Researcher: The target is a DF family (seleno)protein from Actinomycetes, possibly a single domain of it, and the binder is a 67-residue minibinder.

Target sequence: MLIQVVYFEGCPNWQITHRRLLTALEATGHAGVTVDLVAVGSPEAAAAAGFAGSPTVLVDGRDLFPDAAPVTELACRVYRSPQGLSGSPSPEVLVAALNDLPTAV

Starting design: SNLSDEEALAIVERIYDENGGTLYVSERDVEEFMSKYWTADEDDEDAYDRQFQKLLIFVLIKWLEQQ

What does the site look like?

Modeller: The target offers an exposed strand edge around C76 and V78, nonpolar side chains at P12, I16 and L85, and positive charges at R19, R20 and R80. The binder's strand pairs with that edge, its first helix lies against target L85 and R80, and its third reaches from target I16 to S86. All structures and effects here come from computation, not experiment.

Researcher: Round 1 is V30M, in the binder's second helix. How does it fare?

Modeller: It is predicted to be neutral. Valine rests on target C76, and the longer methionine reaches target P12 as well. There seems to be room for it but no reward, so the starting design remains the reference, the best so far and the base for the next round.

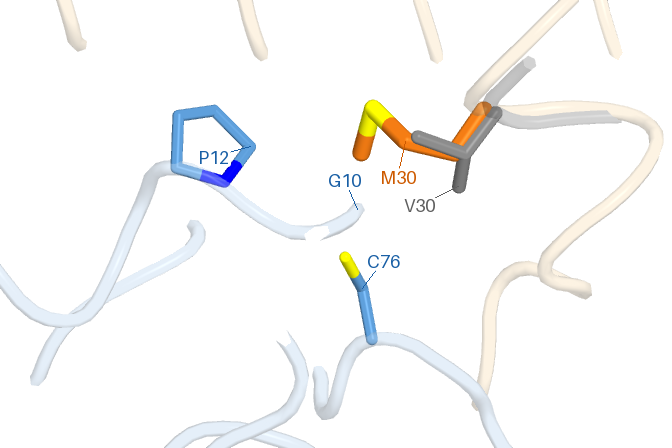
V30M with target G10, P12 and C76; in the close-ups, old side chains are gray, new ones orange and target residues blue. In every panel, a dashed line is a polar contact in that particular model; a bond that most other predictions lack is treated as absent in the text.

Researcher: What about S26Y/E27S/F52L, in the strand, second helix and third helix?

Modeller: Predicted binding is essentially unchanged. Tyrosine settles against target E73 and A75, while serine preserves glutamate's contacts with target F8 and L74, including the backbone hydrogen bond to L74. Leucine stays on target S86 and G87 but gives up V78. Gains and losses may cancel, and the reference stays.

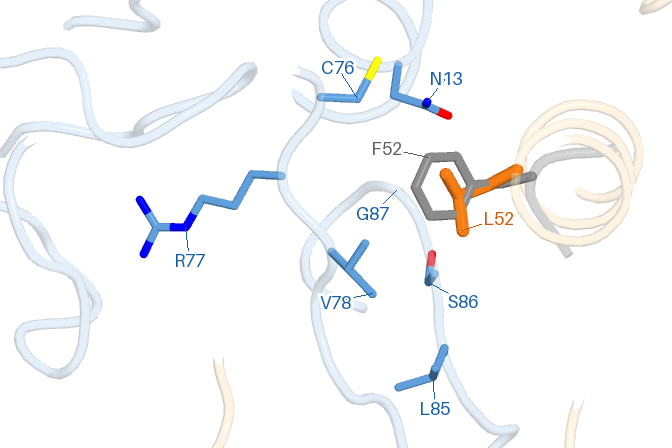
F52L beside target V78, S86 and G87.

Researcher: Round 3 combines E13P in the first helix with E45D/L56V in the third.

Modeller: That ranks far worse, and the complex cannot be modelled reliably. In the reference, binder E13 and E45 form salt bridges with target R80 and R19 respectively, and binder E13 and L56 both touch target L85. Proline removes a charge and tends to break helices, making it a plausible cause, but the mutations cannot be separated here.

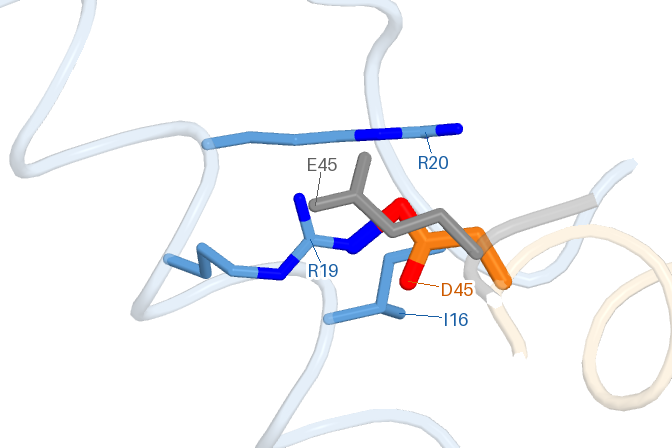
E45D with target I16, R19 and R20.

Researcher: And Y16N/E27D/D49V, one in each helix?

Modeller: The predicted effect is strongly negative. Tyrosine covers target V78, R80 and L85, whereas asparagine only grazes R80. Aspartate keeps the backbone bond to target L74 but packs only on F8. Valine forfeits the salt bridge to target R20 and the hydrogen bond to S86. Binder L23 also loses its backbone bond to target V78, and binder V30 leaves target C76, suggesting that the strand pairing loosens.

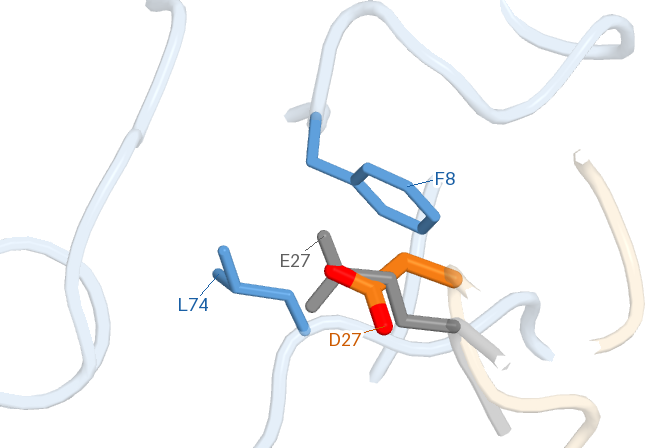
E27D next to target F8 and L74.

Researcher: What does F52G do on its own?

Modeller: It is expected to give a weaker binder. The ring lies on target V78, S86 and G87, and glycine holds none of them. Binder V12 and Q53 lose their contacts with target L85 too. Since leucine was tolerated in round 2, the position probably needs nonpolar bulk, though not necessarily a ring.

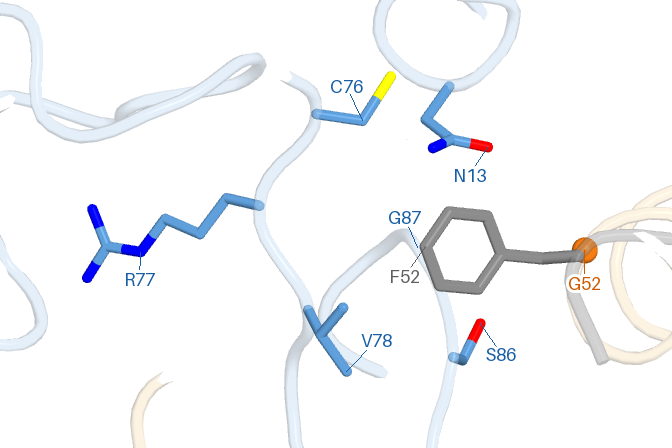
F52G with target V78, S86 and G87.

Researcher: Round 6 makes V25F in the binder's strand.

Modeller: It is predicted to be deleterious. The backbone bond to target C76 survives, and the new ring reaches target V78. However, binder F52 leaves V78 and picks up target N13, while binder V12 and Q53 let go of target L85. The larger side chain may be crowding its neighbors out of place.

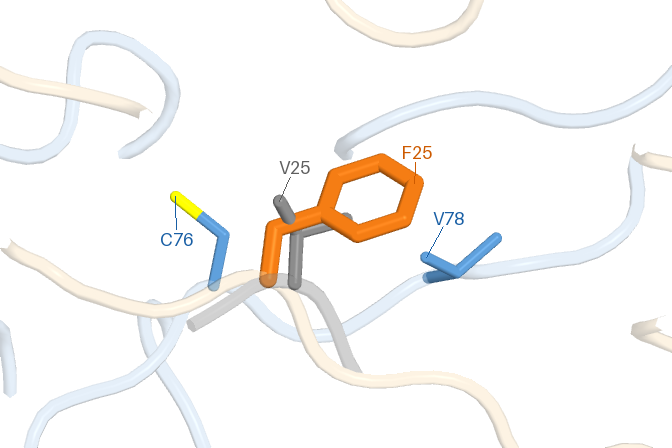
V25F alongside target C76 and V78.

Researcher: How about V12A, in the first helix?

Modeller: Predicted binding is reduced. Valine sits against target L85, which alanine scarcely reaches. The likely cost is less buried nonpolar surface around that leucine.

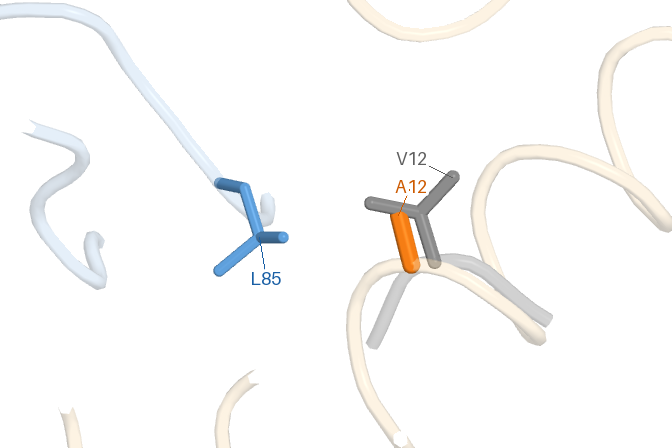
V12A facing target L85.

Researcher: Round 8 pairs Y24F in the strand with Y48W/L56A in the third helix.

Modeller: It ranks much worse, with no trustworthy binding pose. In the reference, binder Y24 lies on target G53, V71 and R77 and hydrogen-bonds to the backbone of A69. Binder Y48 meets target P12, Q15 and I16. The mutations remove a hydroxyl, enlarge a ring and trim a leucine that covers target L85. Both rounds that shrink binder L56 lose the pose, which is suggestive, but neither isolates it.

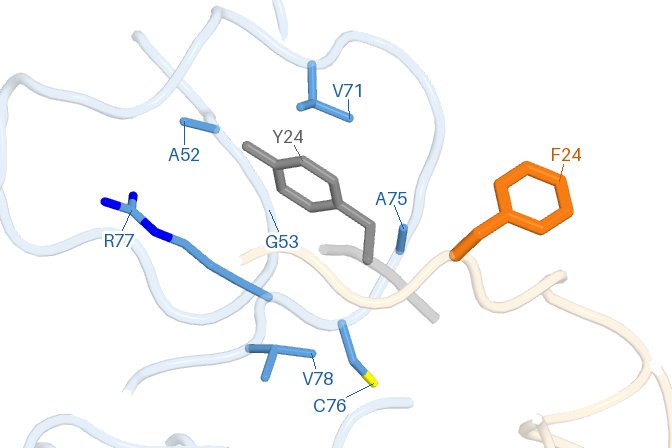
Y24F, laid onto the earlier design's pose, with target G53, V71 and R77.

Researcher: What happens with Y16G/D49E/Q53F?

Modeller: The predicted effect is negative. Glycine abandons target V78, R80 and L85. Glutamate retains aspartate's bonds to target R20 and S86, but phenylalanine cannot replace glutamine's hydrogen bond to the backbone of target L85. New contacts from binder L9 to target L85 and binder Y24 to target A75 apparently fail to compensate. The starting design is still the reference.

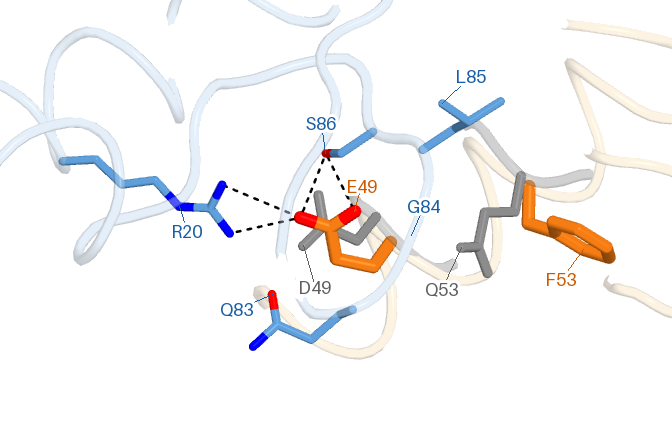
D49E and Q53F near target R20, L85 and S86.

Researcher: Round 10 is Y24L alone.

Modeller: It ranks about level, so it is not carried forward. Leucine keeps target V71 and R77 and adds A75, while losing G53 and the bond to A69. Binder F52 also gains target N13. The tyrosine hydroxyl looks dispensable, so its loss is unlikely to explain round 8 by itself.

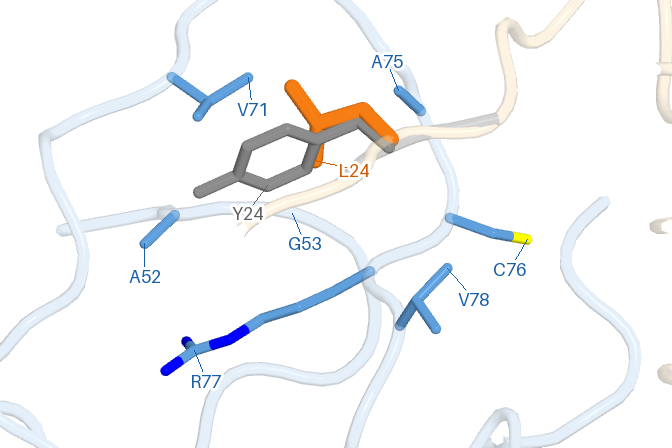
Y24L among target G53, V71, A75 and R77.

Researcher: And Y16F/D43G/E45D, where position 43 is in a binder loop?

Modeller: Predicted binding is improved, and this becomes the reference. Phenylalanine covers target V78, R80 and L85 as tyrosine did. Glycine brushes target R19, and D45 stays on target I16 while forming salt bridges with R20 as well as R19. Binder F52 gains target N13, though binder E42 loses its bond to target R19 and binder Y48 leaves target P12. Better charge pairing may help, but no mutation can take sole credit. E45D now seems an unlikely cause of the round 3 result.

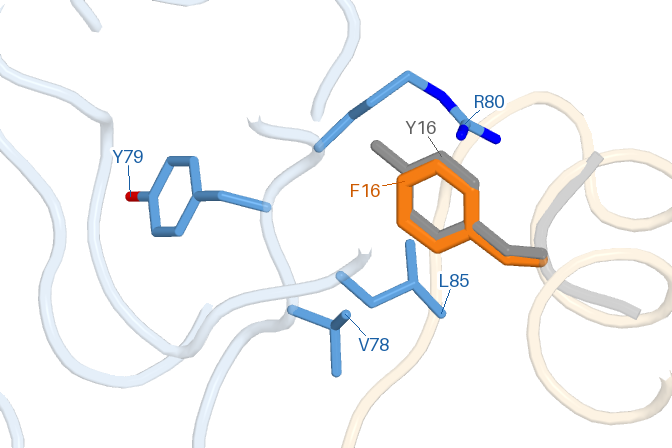
Y16F against target V78, R80 and L85.

Researcher: From that reference, what does E27V do?

Modeller: It is expected to be a weaker binder. Valine still touches target F8 and L74, but the backbone bond to L74 disappears. Serine and aspartate both kept that bond, so the problem may be valine's branching close to the backbone, rather than the lost charge.

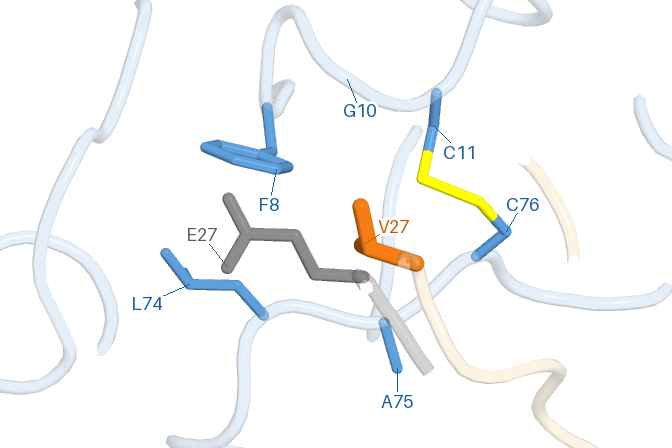
E27V with target F8 and L74.

Researcher: Round 13 is D46E, in the third helix.

Modeller: The predicted effect is neutral. Neither side chain makes lasting contact with the target, and the charge is the same. The reference keeps aspartate.

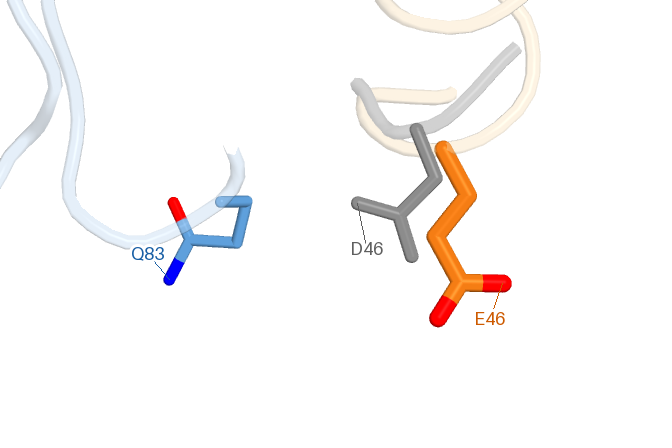
D46E and target Q83.

Researcher: What about E31A/E42P/D49L, in the second helix, the loop and the third helix?

Modeller: The set is predicted to be beneficial and becomes the reference. Position 31 stays off the target, and proline lightly touches target Q15 and R19. Leucine trades the bonds to target R20 and S86 for packing on Q83 and S86. Binder Y48 gains hydrogen bonds to target N13 and the G87 backbone, while binder V12 slips off target L85. Leucine may reach surface that valine missed in round 4, and proline may stiffen the loop, but their shares are unknown.

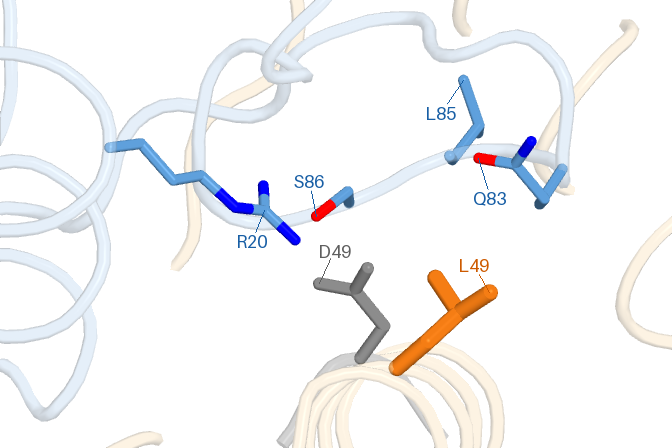
D49L with target R20, Q83 and S86.

Researcher: Round 15 shortens a third-helix side chain with Q53N.

Modeller: It ranks worse. In this reference, glutamine only skims target Q83, G84 and L85. Asparagine skims L85 alone, and binder L49 loses target S86. Reach may matter here, although such faint contacts explain little.

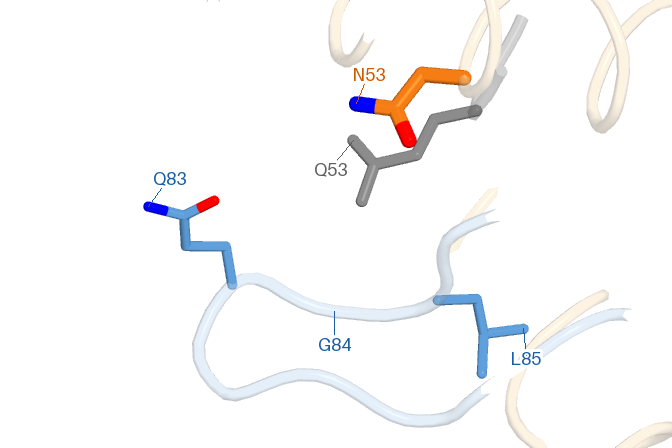
Q53N beside target Q83, G84 and L85.

Researcher: And Y48V, in the same helix?

Modeller: It is expected to be a stronger binder and becomes the reference. Tyrosine packs on target N13, I16 and G87 and hydrogen-bonds to N13 and the backbones of G87 and S88. Valine keeps only I16. Elsewhere, binder V12 regains target L85, binder P42 settles on target Q15, and binder Q53 bonds to the backbone of target Q83. A smaller side chain may let the binder seat better, which would also fit tryptophan's presence in the poorly ranked round 8.

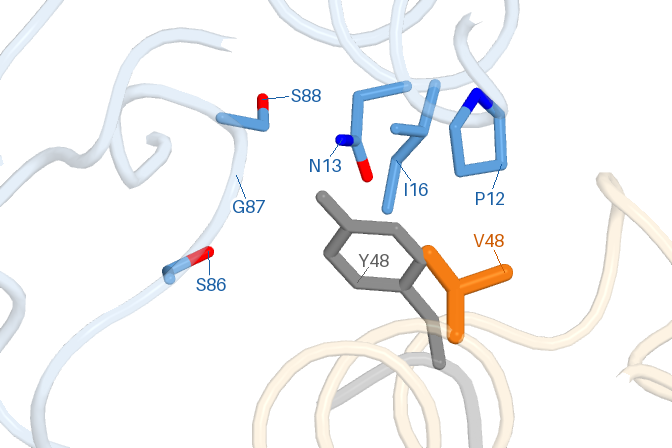
Y48V with target N13, I16, G87 and S88.

Researcher: Which design is best overall?

Modeller: The one from round 16, carrying Y16F/E31A/E42P/D43G/E45D/Y48V/D49L. It ranks far better than the start, and its interface is predicted with confidence.

Final design: SNLSDEEALAIVERIFDENGGTLYVSERDVAEFMSKYWTADPGDDDAVLRQFQKLLIFVLIKWLEQQ

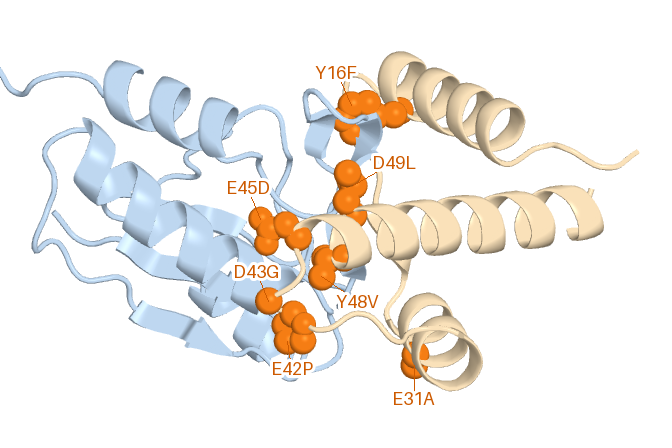
The final complex, with the target pale blue, the binder pale orange and side chains that differ from the start as orange spheres.

Researcher: So what does this target want from a binder?

Modeller: The predictions favor backbone pairing from binder L23, V25 and E27 to target V78, C76 and L74, with nonpolar cover over target V78 and L85. In the binder, that cover comes from valine at 12, an aromatic ring at 16, a bulky side chain at 52 and leucine at 56. Tyrosine or leucine serves at 24.

Acidic binder residues at 13 and 17 face target R80, and D45 pairs with target R19 and R20, though none is tested alone. The predictions also favor a compact valine at binder 48 and glutamine at 53, with leucine at 49 supported only as part of a set.

They disfavor alanine at binder 12, glycine at 52, phenylalanine at 25, valine at 27 and asparagine at 53. On the weaker evidence of combined mutations, they also argue against proline at 13 and against shrinking 16 or 56 to a small side chain.